Sequence changes in a minibinder against a Catellatospora methionotrophica ATPase domain

The starting design is an 84-residue minibinder that lays its first β-strand along an edge strand of the target, a histidine kinase/HSP90-like ATPase domain-containing protein from Catellatospora methionotrophica. All structures and binding outcomes described here come from computational prediction, and none has been measured.

Target sequence: MSSANLQFSVPAGGQGVRAARDAISAAVRQWGFTDPGWVYEICAVTTELVNNAVCHGGGCRGVALSADDASVTVHVTDSSPAEPRQRPGAYGLAIVAAFARAFDTTRLPAGKRVWATMRPCPAIRA

Starting binder sequence: NFLRPAAKEIFAELKKRYPDYSPEMELKADEKDKDGNTTTRVGYAWRKKGEDRHIPLYVPYDSDGNAVTPRADTLKKFEALLNQ

The backbones of binder residues K28, D30 and K32 hydrogen-bond to the target backbone at Q7, N5, S2 and S3. On the same binder strand, M25 rests against target F8, S9, V10, P11 and A19, L27 meets target L6 and F8, and E31 hydrogen-bonds to target W31. Binder R47, D52, H54 and P56 lie along the neighboring target helix, from Q15 to A26. Each variant is built from, and compared with, the best design up to that point, called the parent sequence.

The first variant carries A72S, in the binder's second helix, where alanine makes no lasting contact with the target. For A72S, predicted binding to the target is about steady. The serine also stays clear of the target, although binder Y58 now rests against target L6. A small side chain away from the interface can apparently take on a hydroxyl group with little consequence. The parent sequence is retained.

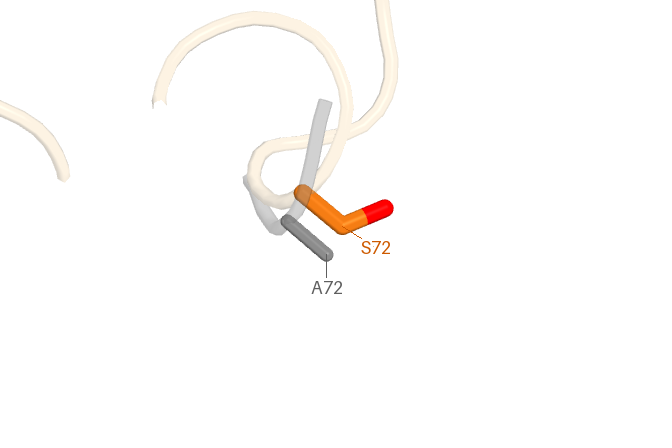
A72S is shown with the old side chain in gray and the new one in orange, while target residues, blue in these close-ups, are too distant to appear. The close-ups each come from a single predicted structure, whose polar contacts are dashed; a bond that most other predictions lack is treated as absent in the text.

E51W alters a binder loop residue that only grazes target Q15. In terms of predicted binding, E51W makes the binder far inferior to the parent sequence. The tryptophan gets no better hold on Q15, while binder D52 loses its packing against target R18 and binder L27 loses target L6. The bulky ring may disturb the loop that presents D52, and the mutation is dropped.

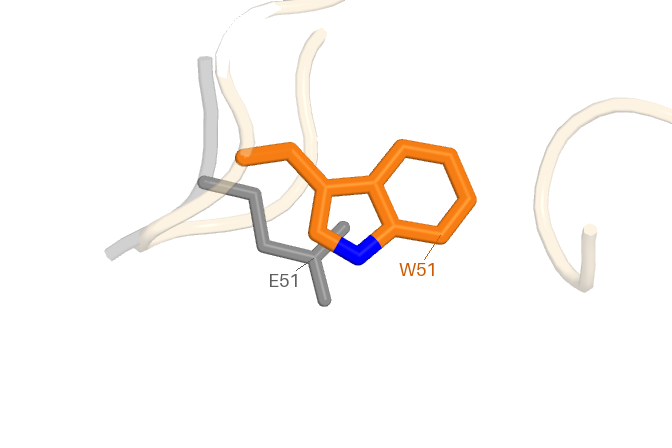
Position 51 is shown for E51W, with no target residue near enough to draw.

A29F lies in the binder's first strand, where alanine lightly touches target N5 and L6. Modelled binding of the target deteriorates sharply after A29F. The variant cannot be placed on the target with confidence, so its contacts are unknown. A phenyl ring is probably too large for the space beside the paired strands, and A29 stays.

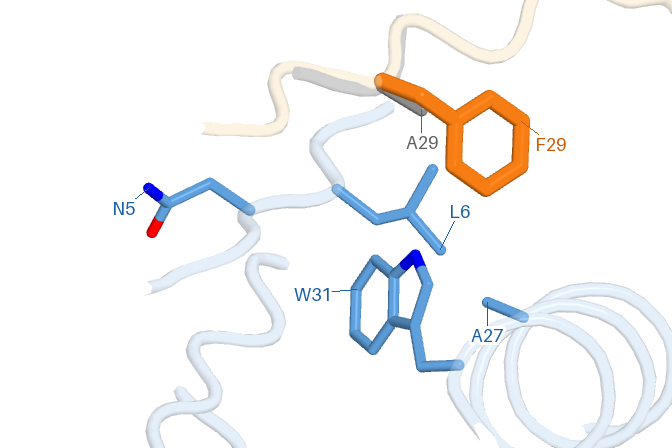
A29F is shown near target N5, L6, A27 and W31.

H54V replaces a binder loop histidine that lies against target Q15, R18, A19 and D22 and makes a backbone-mediated hydrogen bond with D22. Following H54V, the binder is expected to bind much less tightly. No reliable arrangement of the complex emerges. A short, branched valine presumably cannot cover the stretch of helix that the flat, polar ring spans. The histidine is kept.

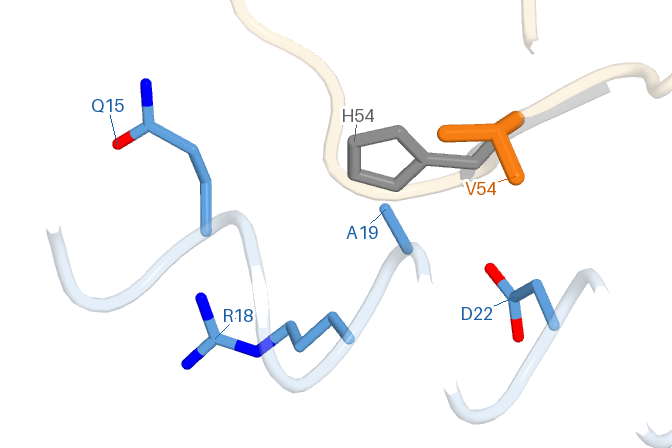
H54V is shown with target Q15, R18, A19 and D22.

L27V shortens a first-strand side chain that nestles against target L6 and F8. If L27V is made, binding is predicted to be far poorer. The position of the binder becomes uncertain. Valine is hydrophobic and well suited to strands, so the likely problem is reach: one carbon fewer may leave the nonpolar patch of L6 and F8 poorly covered. The mutation is discarded.

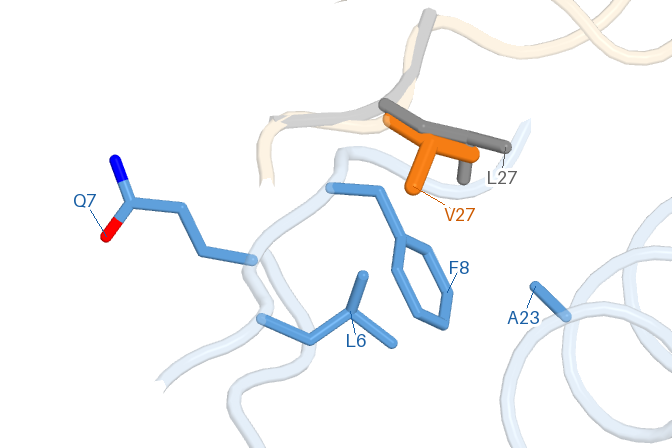
L27V is shown beside target L6, Q7, F8 and A23.

The next variant combines L27A, at the same contact with target L6 and F8, with Y58H, at a third-strand tyrosine that brushes target L6. For this pair, computed binding is much lower. Again there is no dependable model of the complex. A loss of hydrophobic bulk at position 27 would agree with the valine result, but the effect of Y58H cannot be separated from it. Neither mutation is kept.

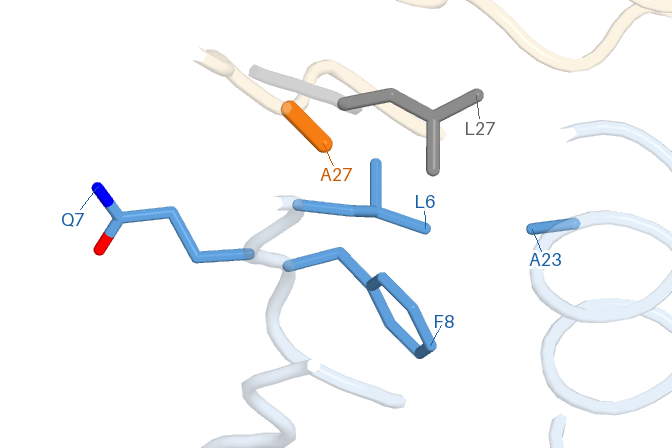
L27A is shown near target L6, Q7, F8 and A23, with the variant superimposed on the parent's pose.

D52E lengthens the binder loop aspartate that lies against target R18 and forms a salt bridge with it, and the accompanying Y58E replaces the tyrosine at the edge of target L6. In terms of predicted binding, the two mutations leave the binder far inferior to the parent sequence. The binding mode is unresolved. Glutamate preserves the charge at position 52 but may misplace it, and at position 58 it puts a charge near a nonpolar surface. Either could be responsible, and both are dropped.

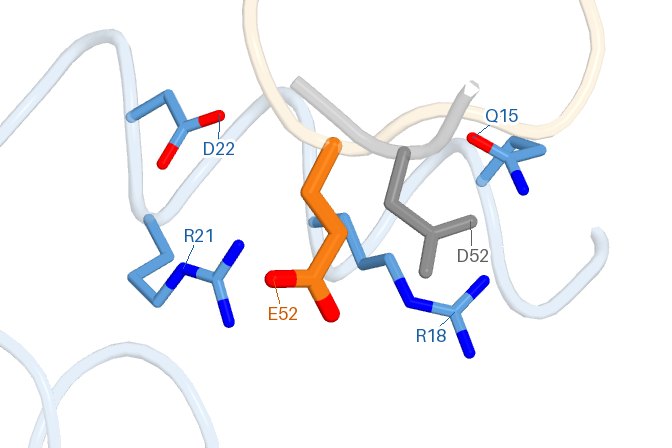
D52E is shown near target Q15, R18, R21 and D22, with the variant superimposed on the parent's pose.

A29V returns to the alanine that skims target N5 and L6, and is paired with R41F, at a second-strand arginine in marginal contact with target Q30. Modelled binding of the target improves after these mutations. V29 sits against target L6, whereas F41 has no lasting target contact. Elsewhere, binder E31 gains contact with target M1, and binder Y58 both touches and hydrogen-bonds to target Q30. Valine plausibly fills a space that is too small for phenylalanine, though this variant cannot divide the credit between its mutations. It becomes the parent sequence.

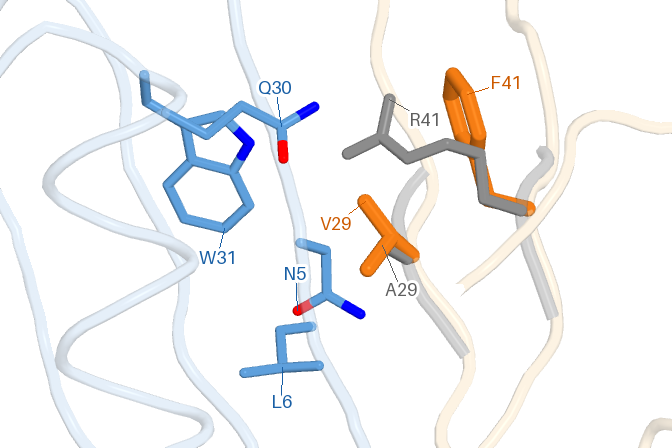
A29V and R41F are shown with target N5, L6, Q30 and W31.

F2T changes a loop residue near the binder's N-terminus that lightly touches target Q7. Following F2T, the binder is expected to bind less tightly. Threonine makes no persistent contact with the target. The larger aromatic side chain may help cover the edge of the strand pairing or support the binder's own fold. F2 is retained.

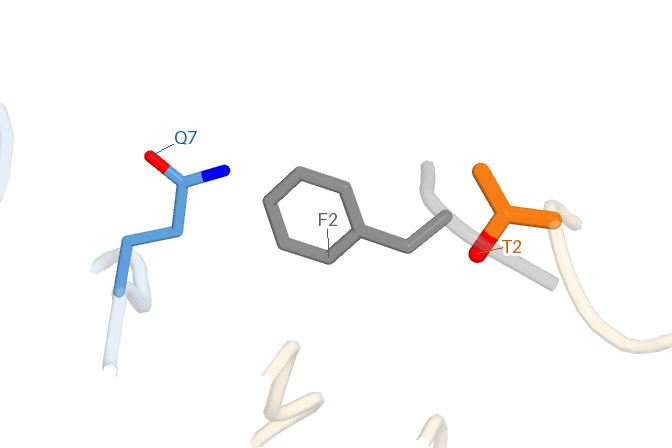
F2T is shown with target Q7.

M25I and D33T alter opposite ends of the binder's first strand. In the parent, M25 lies against target F8, S9, P11 and A19, and D33 has a backbone-mediated hydrogen bond with target S2. If both mutations are made, binding is predicted to be far poorer. The complex cannot be modelled with any assurance. Branched isoleucine may fit poorly where flexible methionine reaches between the target's strand and helix, but D33T could also be the cause. Both are discarded.

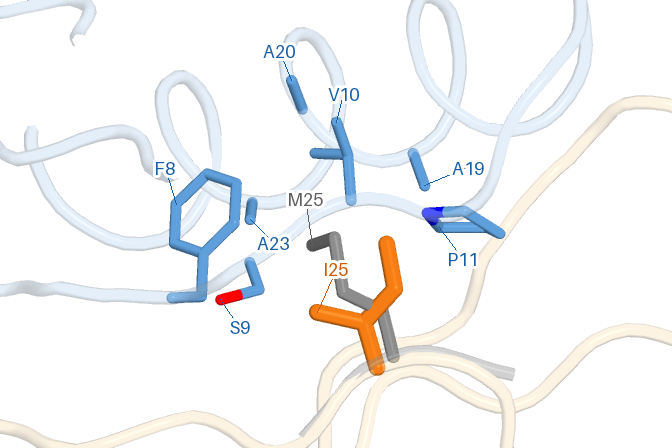
M25I is shown among target F8, S9, V10, P11, A19, A20 and A23.

P56A removes a third-strand proline that sits against A23 and A26 of the target helix. For P56A, computed binding is much lower. Alanine only grazes those residues. Binder L27 gains target A23, and binder V29 and E31 settle against target W31, but the side-chain contacts of binder L27, K28 and E31 with target L6, Q7 and M1, respectively, are lost. The proline ring seems to fill the space over the small alanines and may keep the binder correctly seated. It stays in the parent sequence.

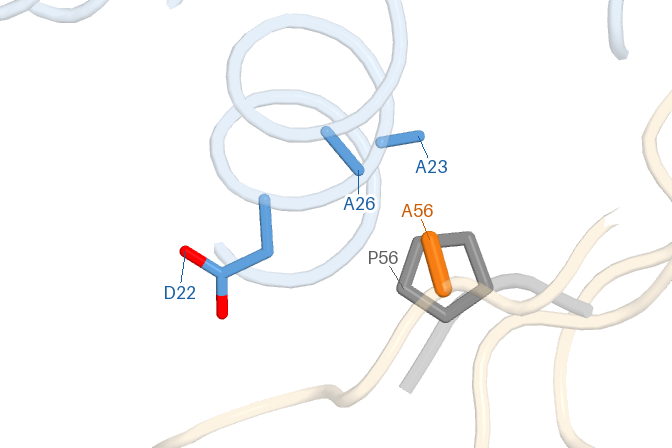
P56A is shown with target D22, A23 and A26.

K15V lies in the binder's first helix, where lysine has no sustained contact with the target. In terms of predicted binding, K15V makes the binder superior to the parent sequence. The valine does not engage the target either. However, binder M25 now reaches target V10, L27 reaches target A23 and V29 reaches target W31, while Y58 gives up its interactions with target Q30. The effect appears indirect, perhaps a change in the binder's internal packing that seats the first strand more closely. This variant, with K15V, A29V and R41F, becomes the parent sequence.

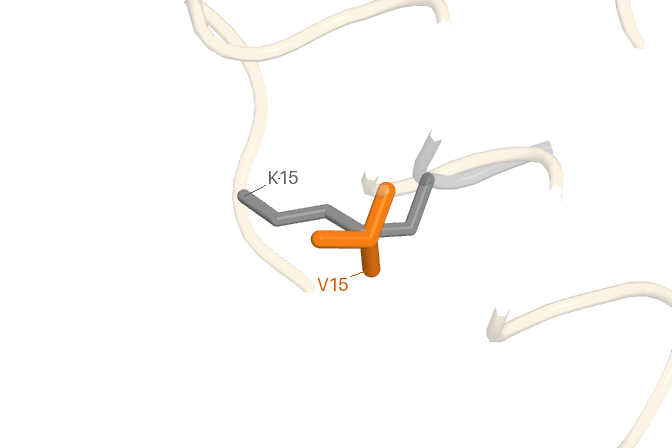
Position 15 is shown for K15V, with no target residue near enough to draw.

F41R restores the original arginine in the binder's second strand, replacing a phenylalanine that has no steady hold on the target. Modelled binding of the target deteriorates sharply after F41R. The arginine brushes target Q30, and binder F2, M25 and V29 lose their contacts with target Q7, V10 and W31, respectively. This reversion shows that F41 matters in the current background, so the earlier gain should not be assigned to V29 alone. Phenylalanine may stabilize the binder's sheet, although its target contacts offer no explanation. F41 is kept.

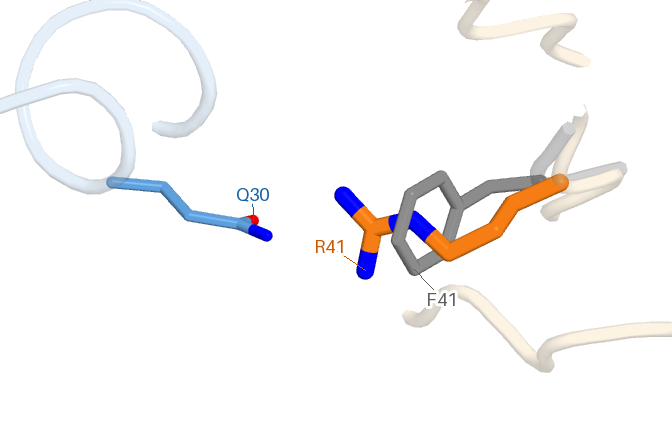
F41R is shown with target Q30.

E31M replaces the first-strand glutamate that touches target M1 and hydrogen-bonds to target W31. Following E31M, the binder is expected to bind much less tightly. Methionine keeps the contact with M1 but lacks the hydrogen bond. Binder P56 gains target A23, while binder F2 and M25 lose target Q7 and V10. Because the two side chains are similar in length, the likely deficit is a good acceptor for the indole NH of W31. The glutamate is retained.

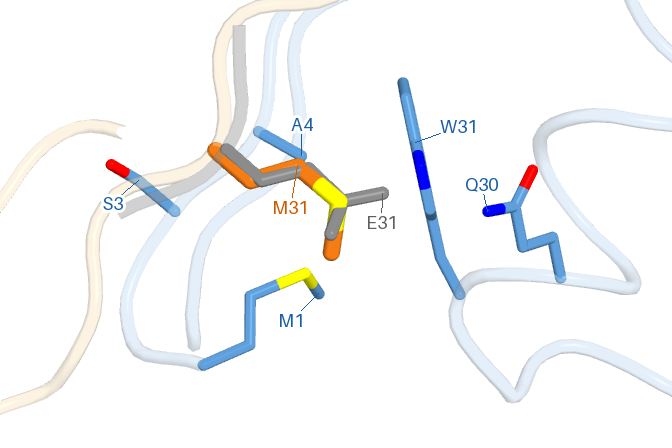
E31M is shown with target M1, S3, A4, Q30 and W31.

P60E changes a third-strand proline that makes no lasting target contact. If P60E is made, binding is predicted to be poorer. The glutamate also stays off the target, and binder M25 loses target V10. The contacts say little about the cause, though proline may help fix the local backbone shape. The mutation is dropped.

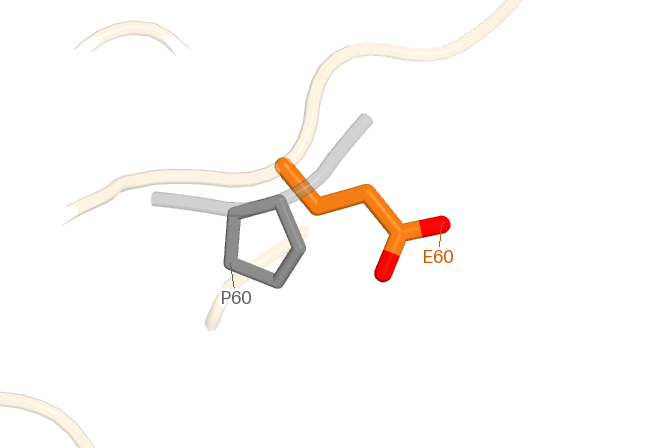
Position 60 is shown for P60E, with no target residue near enough to draw.

E24D shortens a first-strand residue that skims target P11 and Q15, and is combined with H54Y, at the histidine that spans target Q15, R18, A19 and D22. For this pair, computed binding is much lower. D24 grazes only P11, and Y54 keeps R18, A19 and D22, including the hydrogen bond, but loses Q15. Binder R47 also loses its packing against Q15, and binder F2 and K28 no longer lean on target Q7. A ring at position 54 seems able to preserve much of the helix contact, yet either mutation could have loosened the region around Q15. Neither is kept.

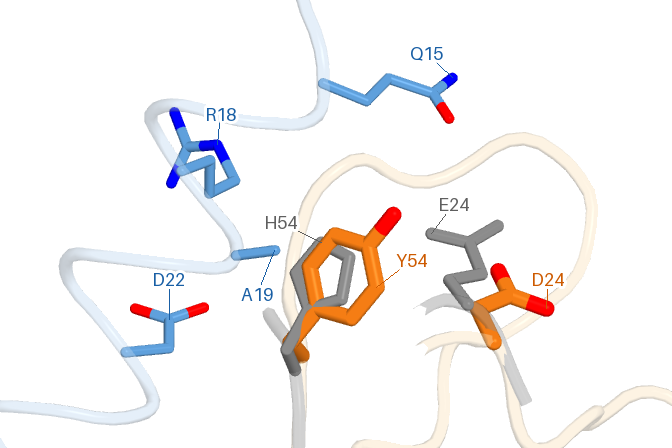
H54Y and E24D are shown with target Q15, R18, A19 and D22.

The best design overall carries K15V, A29V and R41F. It is predicted to bind far better than the starting design, and its interface is modelled with confidence. Of the three new side chains, only V29 is in steady contact with the target.

Final binder sequence: NFLRPAAKEIFAELVKRYPDYSPEMELKVDEKDKDGNTTTFVGYAWRKKGEDRHIPLYVPYDSDGNAVTPRADTLKKFEALLNQ

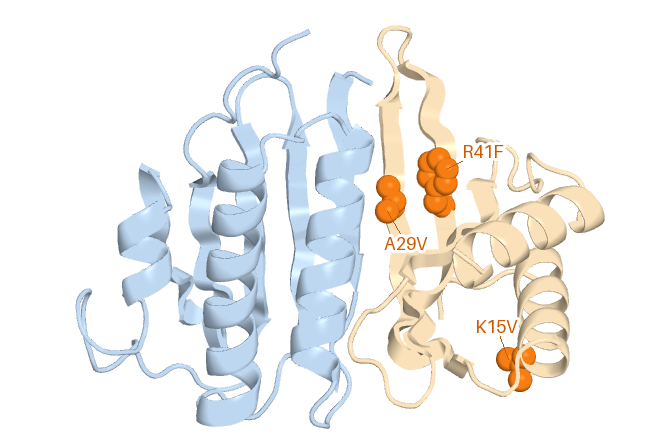
The final complex is shown with the target in pale blue, the binder in pale orange and the side chains that differ from the start as orange spheres.

The predictions favor a binder that pairs its backbone with the target strand from S2 to Q7 and fills the adjoining nonpolar surface with closely sized side chains. These are leucine at binder position 27, against target L6, F8 and A23, and a modest residue such as valine at 29, against target L6 and W31. Methionine at 25 covers target F8 to P11 and A19, although it is never varied alone. Position 31 favors a hydrogen-bond acceptor for target W31, and phenylalanine at 2 is preferred to threonine beside target Q7. Along the target helix, the favored design has histidine at 54, proline at 56 over A26, arginine at 47 against Q15, and aspartate at 52 paired with R18, though the last two are not tested in isolation.

The predictions disfavor shortening the side chain at 27, phenylalanine at 29, methionine at 31, tryptophan at 51, valine at 54 and alanine at 56. They also favor V15, F41 and P60, none of which steadily touches the target, which suggests that the residues supporting the binding face deserve as much attention as those that form it.